# Mutating a minibinder against a bacterial DUF2384 domain-containing protein

The target was a bacterial DUF2384 domain-containing protein: MNRNNVEDLATGPQGAGRGVDAQRHSGPAIRAFFRISEEWKLSVEEQLDLLGMESRSTFFNWKRAQNARLDRDQLERVSHVLGIYKALRILFPSVEQANAWVKKPNAAPLFEGQPALGRMREGIRGLFAVRSYLDAQRGGWA

The starting design was a 65-residue minibinder: SAIEIFKSTVEELKEEIGDPSELFDKVNNLFFGLIDNLTPEEKEEAMDILMDLFDEIKEEMEEEQ

Here is the predicted structure of the unmutated complex.
């Protein structure tokens, strides 16, 4: 009697109950991202790259609604963006200098004379590398 | 001081808000409203609080997978 064992469960899995609660982490995360993006004066293309997304229409819907449905990768990307922003505001007394930094050419070996934003746009590994670089600048000094 | 206002307000919000995502949203807005009045050491302290809340969001999302 090797019928499909799904019938032995009688009911569907509990995992189907992903209502409003499943989406609530994404709203606060994307709002933080948009605020930082405004301060850094990022283009739409730069923001898409940082979020690892291709759909412009989805992006504009999120921006209009100030809400989103982020996957795990995107949530981690926002975490790194937050970390980069916070480290910059610690390292630079001037808000103008902190917010300009991601677009300024940088001679450090990680950046090879290009803006850090270029590394950040390459993917989550680039975001992590820039965050780690800045955290080393903060945490190494006592 | 701005850091003491930040920390006491976070404590009040934690008593009112059980949802880590809603809590992060409120605390993040508070942080941005006060950040210019914080010393570098105070920014780091407030940032640690904020990033801990964001880590709770990531943990919740992982458990929902």
């Amino acid at each position: 009697m090797n019928r499909n064992n799904v019938e032995d469960l009688a009911t569907g899995p509990q995992g189907a109950g992903r209502g409003v609660d499943a989406q609530r982490h994404s709203g606060p995360a994307i709002r933080a991202f948009f605020r930082i993006s405004e301060e850094w004066k990022l283009s739409v293309e730069e923001q898409l790259d940082l979020l690892g997304m291709e759909s412009r229409s989805t992006f504009f819907n999120w921006k209009r609604a100030q809400n989103a449905r982020l996957d795990r990768d995107q949530l981690e990307r926002v975490s790194h963006v937050l970390g980069i922003y916070k480290a910059l505001r610690i390292l630079f007394p001037s808000v103008e200098q902190a917010n300009a930094w991601v677009k300024k050419p940088n001679a450090a070996p990680l950046f090879e004379g290009q803006p850090a934003l270029g590394r950040m746009r390459e993917g989550i590994r680039g975001l992590f590398a820039v965050r780690s670089y800045l955290d080393a600048q903060r945490g190494g000094w006592a | 001081s701005a850091i003491e206002i930040f920390k006491s307000t976070v404590e009040e919000l934690k008593e009112e808000i059980g949802d880590p995502s809603e809590l992060f949203d409120k605390v993040n807005n508070l942080f941005f409203g006060l950040i210019d009045n914080l010393t570098p050491e105070e920014k780091e302290e407030a940032m640690d609080i904020l990033m801990d809340l964001f880590d709770e969001i990531k943990e919740e999302m992982e458990e929902e997978q």

All structures and binding outcomes here were computed predictions, not measurements.

## Round 1: N28F+M47I

In the starting binder, N28 on helix 2 grazed target A32, while M47 on helix 3 lay against target K86 and I90. Predicted affinity for the N28F+M47I variant stayed about the same, leaving the starting design as the incumbent, the best so far. F28 packed against target A32 and R35, while I47 kept only K86, so a gain may have offset a loss.

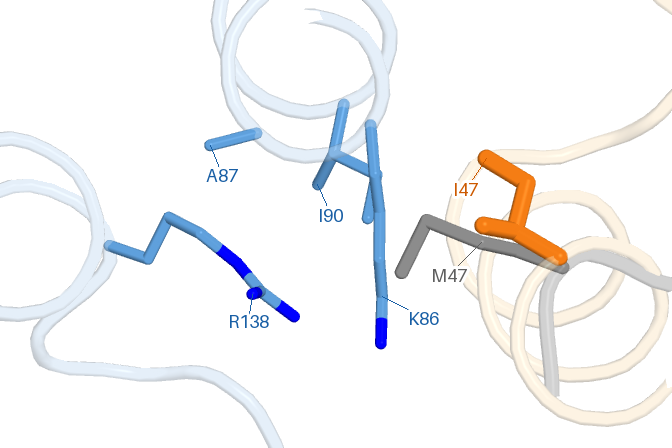
M47I beside target K86, I90 and R138, with the old side chain gray, the new one orange and target residues blue. Each close-up shows one of several predicted models, with close polar atoms joined by dashes; the discussion ignores those that don't recur across predictions.

## Round 2: P40Y+M51D

On helix 3, P40 brushed target I90 and M51 rested on target L82. Applied to the incumbent, P40Y+M51D strongly disfavored predicted binding and was dropped. The variant could not be placed reliably. A charge against leucine is a plausible cause, though neither mutation was tested alone.

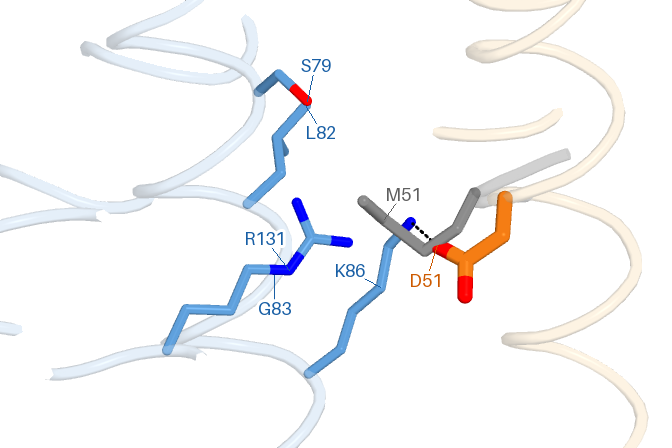
M51D near target L82, G83 and K86.

## Round 3: K43R

K43, on helix 3, sat close to another positive charge, target R89. With K43R, the binder was predicted to grip the target worse, and the incumbent stayed. The binding mode was uncertain, leaving no contacts to explain the cost of so conservative a swap.

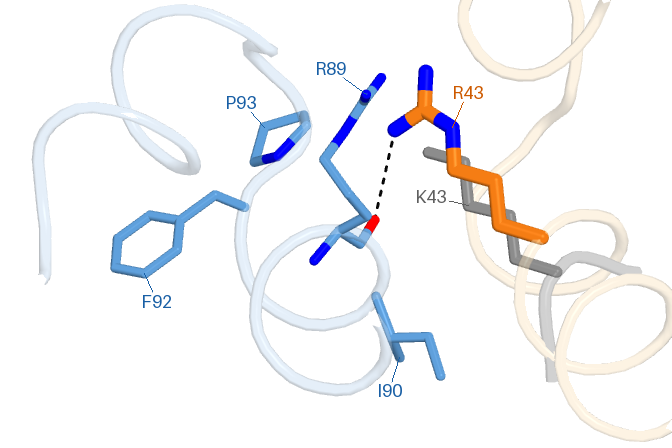
K43R near target R89 and I90.

## Round 4: E62K

Near the end of helix 3, E62 leaned on target R72. For E62K, modelled binding persisted essentially unchanged, and the mutation was not kept. K62 only skimmed R72, and tolerance of a reversed charge suggests that this contact mattered little.

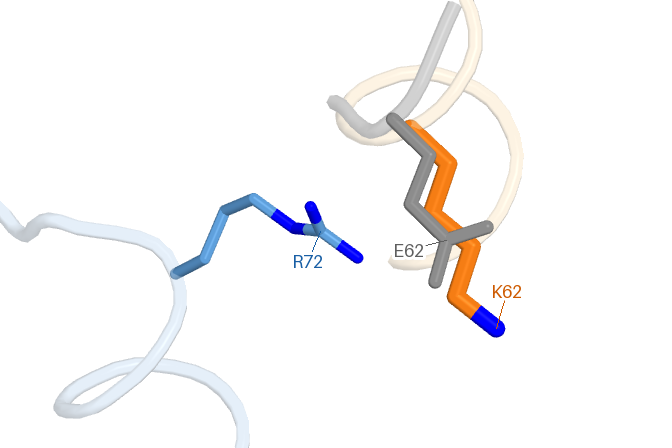
E62K beside target R72.

## Round 5: F54A

F54 on helix 3 nestled among target A29, L75, V78, S79 and L82. When F54A was introduced, predicted binding declined sharply, so F54 stayed. No dependable pose emerged. Alanine probably left this largely hydrophobic pocket unfilled.

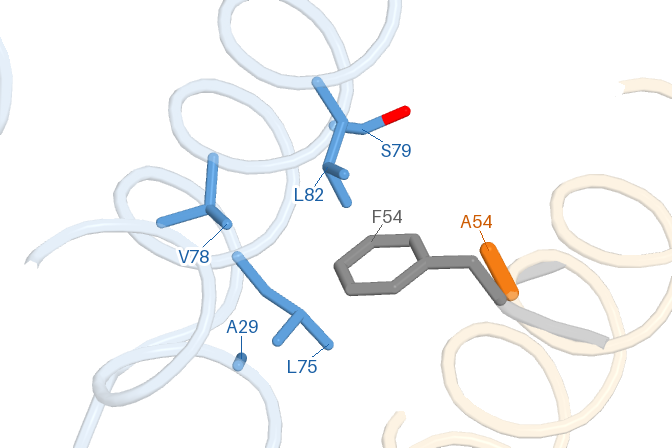
F54A laid onto the earlier design's pose, with target A29, L75, V78, S79 and L82.

## Round 6: F32Y

The ring of F32, on helix 2, lay against target R35 and Y85. Predicted affinity for the F32Y variant was about level, and the incumbent stood. Y32 kept both partners, and binder L50 picked up target K86. The site apparently had room for a hydroxyl but little use for it.

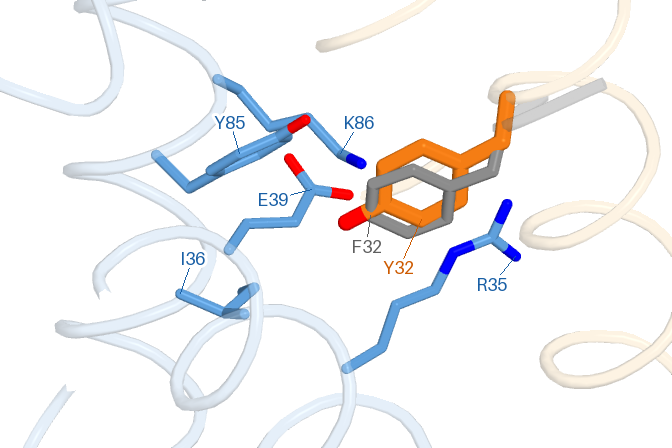
F32Y with target R35, Y85 and K86.

## Round 7: E60A

E60, on helix 3, formed a salt bridge with target R24 and touched H25. Applied to the incumbent, E60A favored predicted binding and was carried forward. A60 kept the H25 contact without the bridge, and binder M61 lost touch with target D71. Lost contacts do not explain a gain, but binder D19 already paired with R24, so another acid there may have cost more in repulsion and desolvation than it returned.

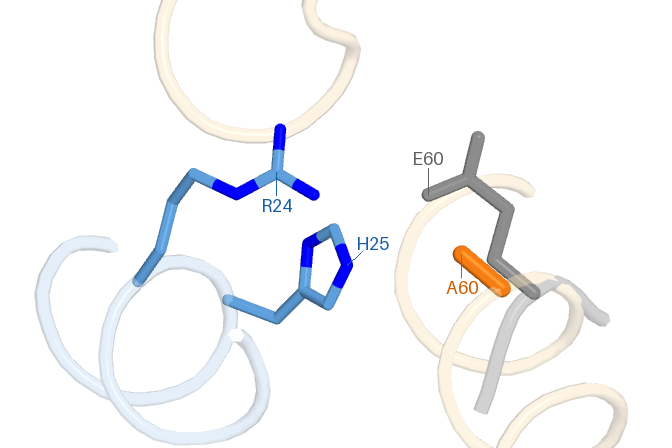
E60A beside target R24 and H25.

## Round 8: I35V+K43R

I35 on helix 2 rested against target R89. Binder K43 now touched target R89 and I90 and, despite the like charges, hydrogen-bonded to the R89 backbone. With I35V+K43R, the binder was predicted to grip better, and both mutations joined the incumbent.

V35 and R43 kept the R89 contacts, R43 let go of I90, and binder F32 reached target I36. Since K43R alone had hurt in round 3, the gain may have come from the smaller valine, the pairing or the E60A background.

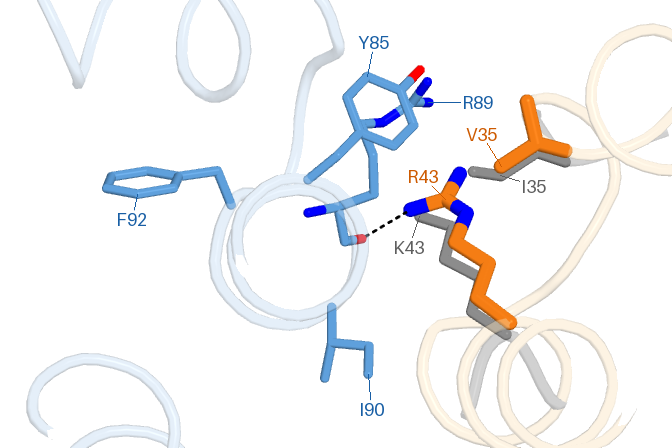
I35V+K43R around target Y85, R89 and I90.

## Round 9: M61F

M61, late in helix 3, contacted target H25 and L75. Relative to the incumbent, computed binding improved with M61F, which was adopted. F61 held those partners and added target D71 and R72. A broad, rigid ring probably covered this surface better than flexible methionine.

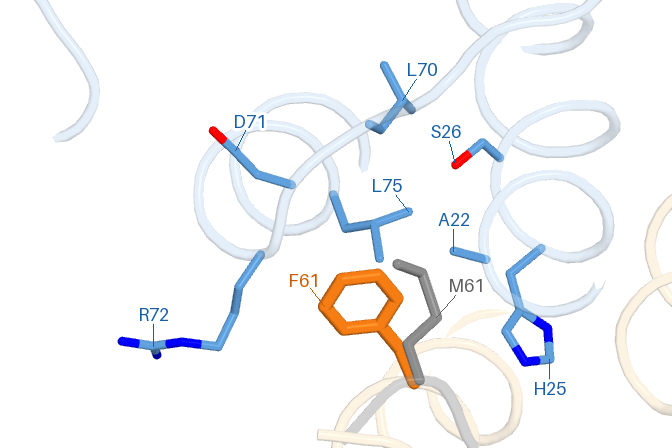
M61F among target H25, D71, R72 and L75.

## Round 10: E44D

E44 on helix 3 touched target I90 and made a salt bridge with R138. When E44D was introduced, predicted binding held steady, so E44 remained. D44 preserved both contacts and also bridged to target K86. Such pairs compete with water, which may be why an extra one brought no clear benefit.

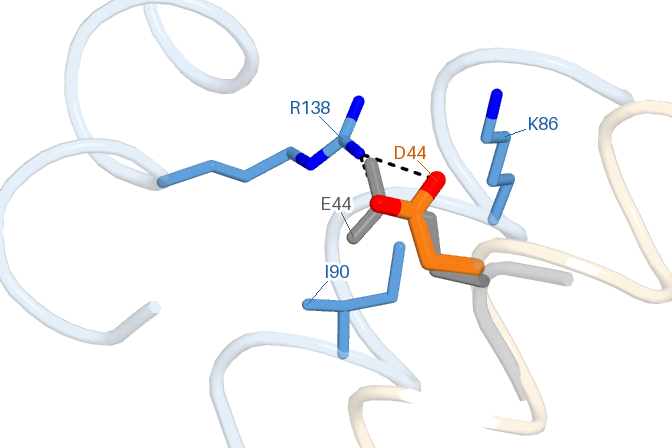
E44D with target K86, I90 and R138.

## Round 11: F61E

The binder's F61 lay across target H25, D71, R72 and L75. Predicted affinity for the F61E variant fell steeply, and it was discarded. No trustworthy complex was modelled. Glutamate likely sacrificed the ring's packing while putting a negative charge near target L75 and D71.

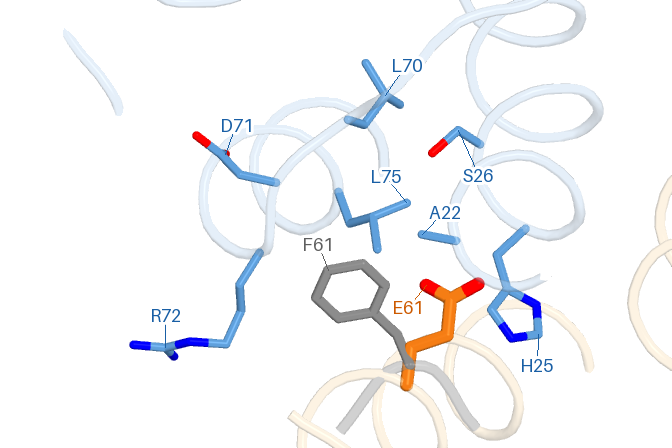
F61E laid onto the earlier design's pose, with target H25, D71, R72 and L75.

## Round 12: D36W

D36, on helix 2, formed a salt bridge with target R89. Applied to the incumbent, D36W heavily disfavored modelled binding and was rejected. W36 traded the bridge for contact with target V95, while binder F24, R43 and F54 lost their packing against target L82, R89 and L75, respectively. The bulky indole seems to have disturbed the fit well beyond its own site.

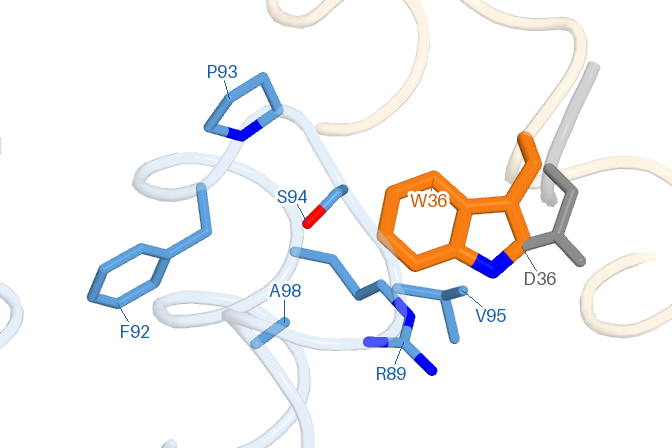
D36W near target R89 and V95.

## Round 13: M47L+E64L

Binder M47 rested on target K86. Near the binder's C terminus, E64 bridged to target R24 and pressed against the like-charged D21. With M47L+E64L, the predicted grip was weaker, and neither mutation was kept.

L47 still met K86, and L64 moved to target A22. Binder R43 gained a hydrogen bond to the target P93 backbone, while binder S21 lost contact with R24. The missing salt bridge may be responsible, but the pair leaves that unresolved.

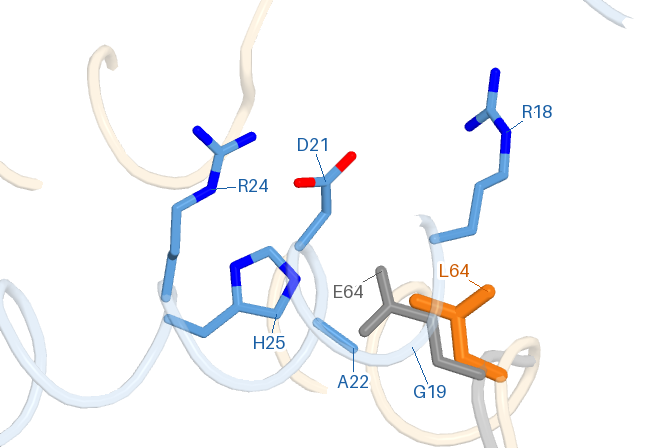
E64L near target D21, A22 and R24.

## Round 14: F54I

Binder F54 still occupied the pocket lined by target A29, L75, V78, S79 and L82. For F54I, predicted binding deteriorated greatly, and the incumbent held. I54 reached only S79. Together with F54A, this suggests that the pocket needed the ring's size and shape as well as its hydrophobicity.

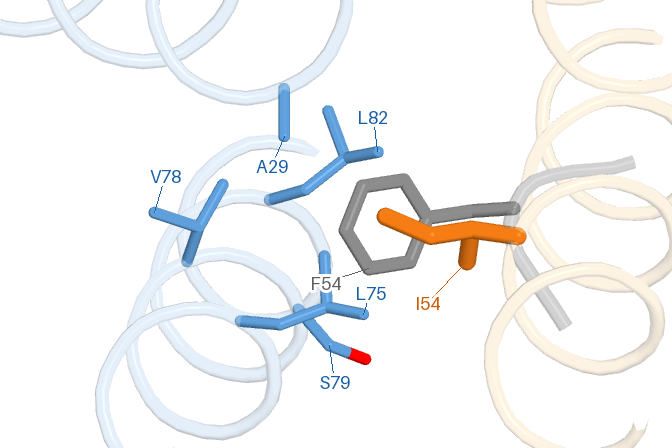
F54I with target A29, L75, V78, S79 and L82.

## Round 15: V35Q+D48Y

Binder V35 made only glancing contact with target R89, while D48 on helix 3 formed a salt bridge with target K86. When V35Q+D48Y was introduced, computed binding declined severely, and the pair was dropped. Q35 hydrogen-bonded to target Y85 and R89, and Y48 to target R138. These bonds perhaps failed to repay the lost bridge or the cost of burying a polar amide.

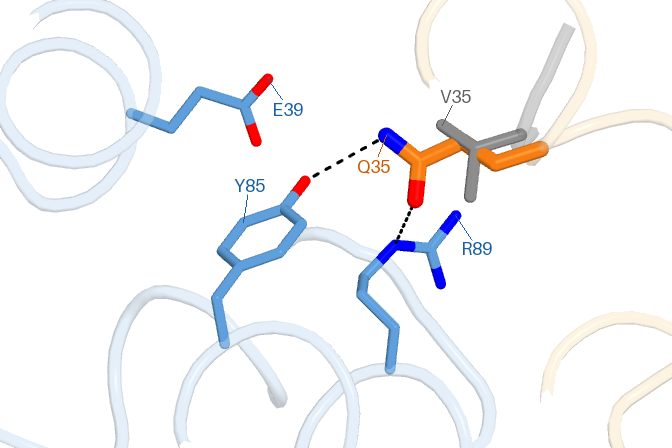
V35Q beside target Y85 and R89.

## Round 16: A60D

By now, binder A60 had no consistent contact with the target. Predicted affinity for the A60D variant dropped a long way, so alanine stayed. D60 restored a salt bridge with target R24, yet both acids tried here fared worse than alanine. Crowding of negative charge near binder D19 and E64 could explain that, compounded by aspartate's poor fit in helices.

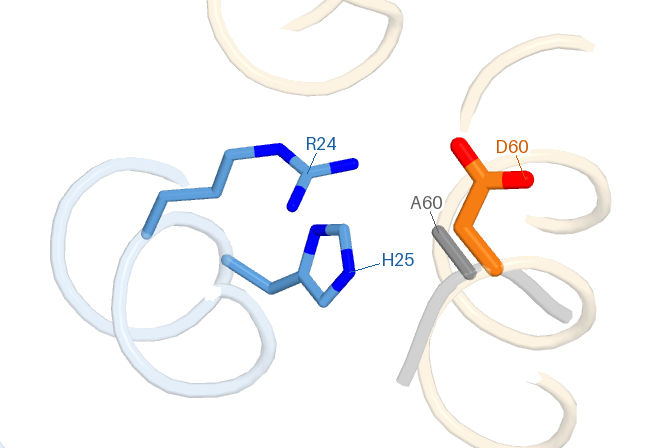
A60D beside target R24 and H25.

## Round 17: K58Y+E64T

K58 on helix 3 formed a salt bridge with target E76, and binder E64 made one with target R24 while touching D21. Applied to the incumbent, K58Y+E64T strongly disfavored predicted binding and was set aside. Y58 lay against target L75 and E76, T64 found no lasting partner, and binder F32 lost target E39. Removing both bridges probably hurt, in unknown proportions.

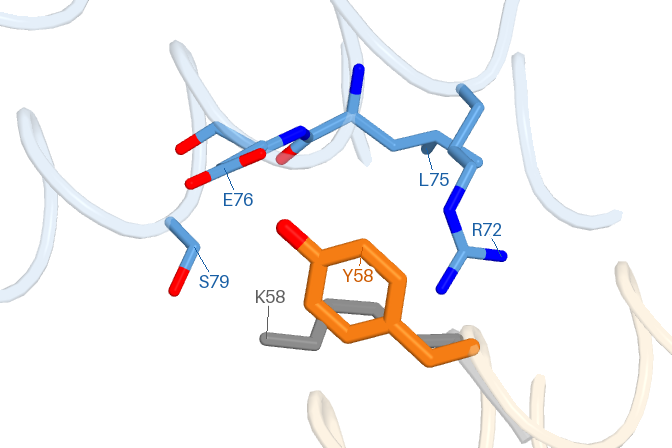
K58Y near target L75 and E76.

## Round 18: D25V+M47I

D25 on helix 2 touched target P28 and bridged to R31, while binder M47 lay on target K86. With D25V+M47I, the binder was predicted to grip far worse, and the incumbent remained.

The pose shifted, leaving V25 faintly touching target G140 and W141, and I47 skimming target L110, R119, R125 and A129. Binder S21, F24 and F32 also lost contacts. M47I had been tolerated alongside N28F, which makes the loss of D25 the likelier, though unproven, cause.

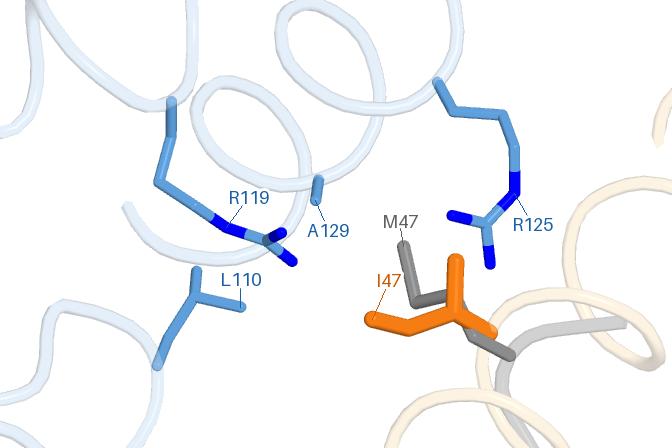
M47I with the old binder laid onto the new pose, near target L110, R119, R125 and A129.

## Round 19: N28S

N28 on helix 2 still just brushed target A32. Relative to the incumbent, predicted binding improved with N28S, and it was kept. S28 touched A32 just as lightly, but binder F32 gained a backbone hydrogen bond to target R35 and lost contact with E39. The smaller residue may have let the helix settle differently, although the tolerated phenylalanine in round 1 argues against simple crowding.

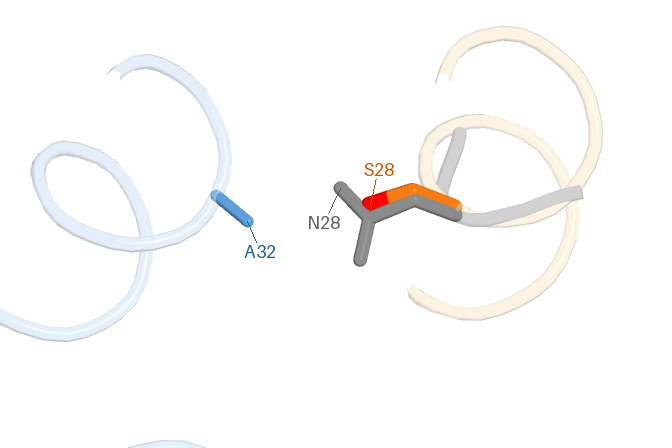
N28S beside target A32.

## The final design: N28S+I35V+K43R+E60A+M61F

The best design overall had this sequence: SAIEIFKSTVEELKEEIGDPSELFDKVSNLFFGLVDNLTPEEREEAMDILMDLFDEIKEAFEEEQ

It was predicted to bind far better than the starting design, with a confidently modelled interface.

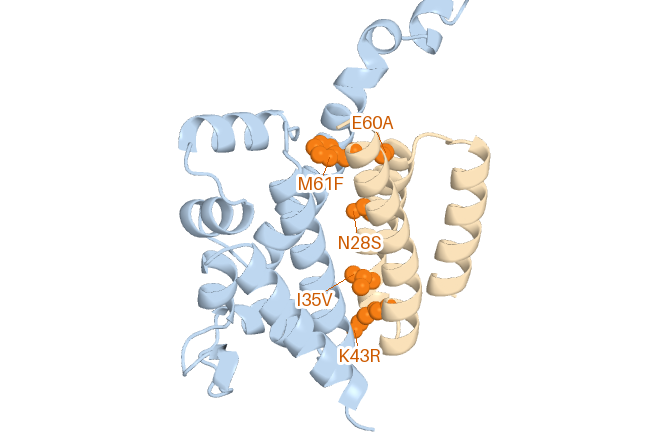
The final complex, with the target pale blue, the binder pale orange and side chains that differ from the start as orange spheres.

## What this target wants from a binder

The predictions favored aromatic anchors on helix 3: F54 in the pocket around target L75, V78 and L82, and F61 against target D71, R72 and L75. Binder F24, F32, M47 and M51 extended the nonpolar face.

Around that face, they favored keeping the salt bridges from binder D25, D36, D48 and K58 to target R31, R89, K86 and E76, respectively, though only D36 was mutated alone. Small residues did best at binder positions 28 (serine) and 60 (alanine), and R43 was favored only alongside V35 in the E60A background. Positions 32, 44 and 62 tolerated the swaps tried.

The predictions argued against shrinking F54, putting an acid at 60, 61 or probably 51, and placing tryptophan at 36. An added salt bridge or hydrogen bond was no guarantee of better predicted binding, so the favored approach was to fill the nonpolar sites and judge each polar contact in its surroundings.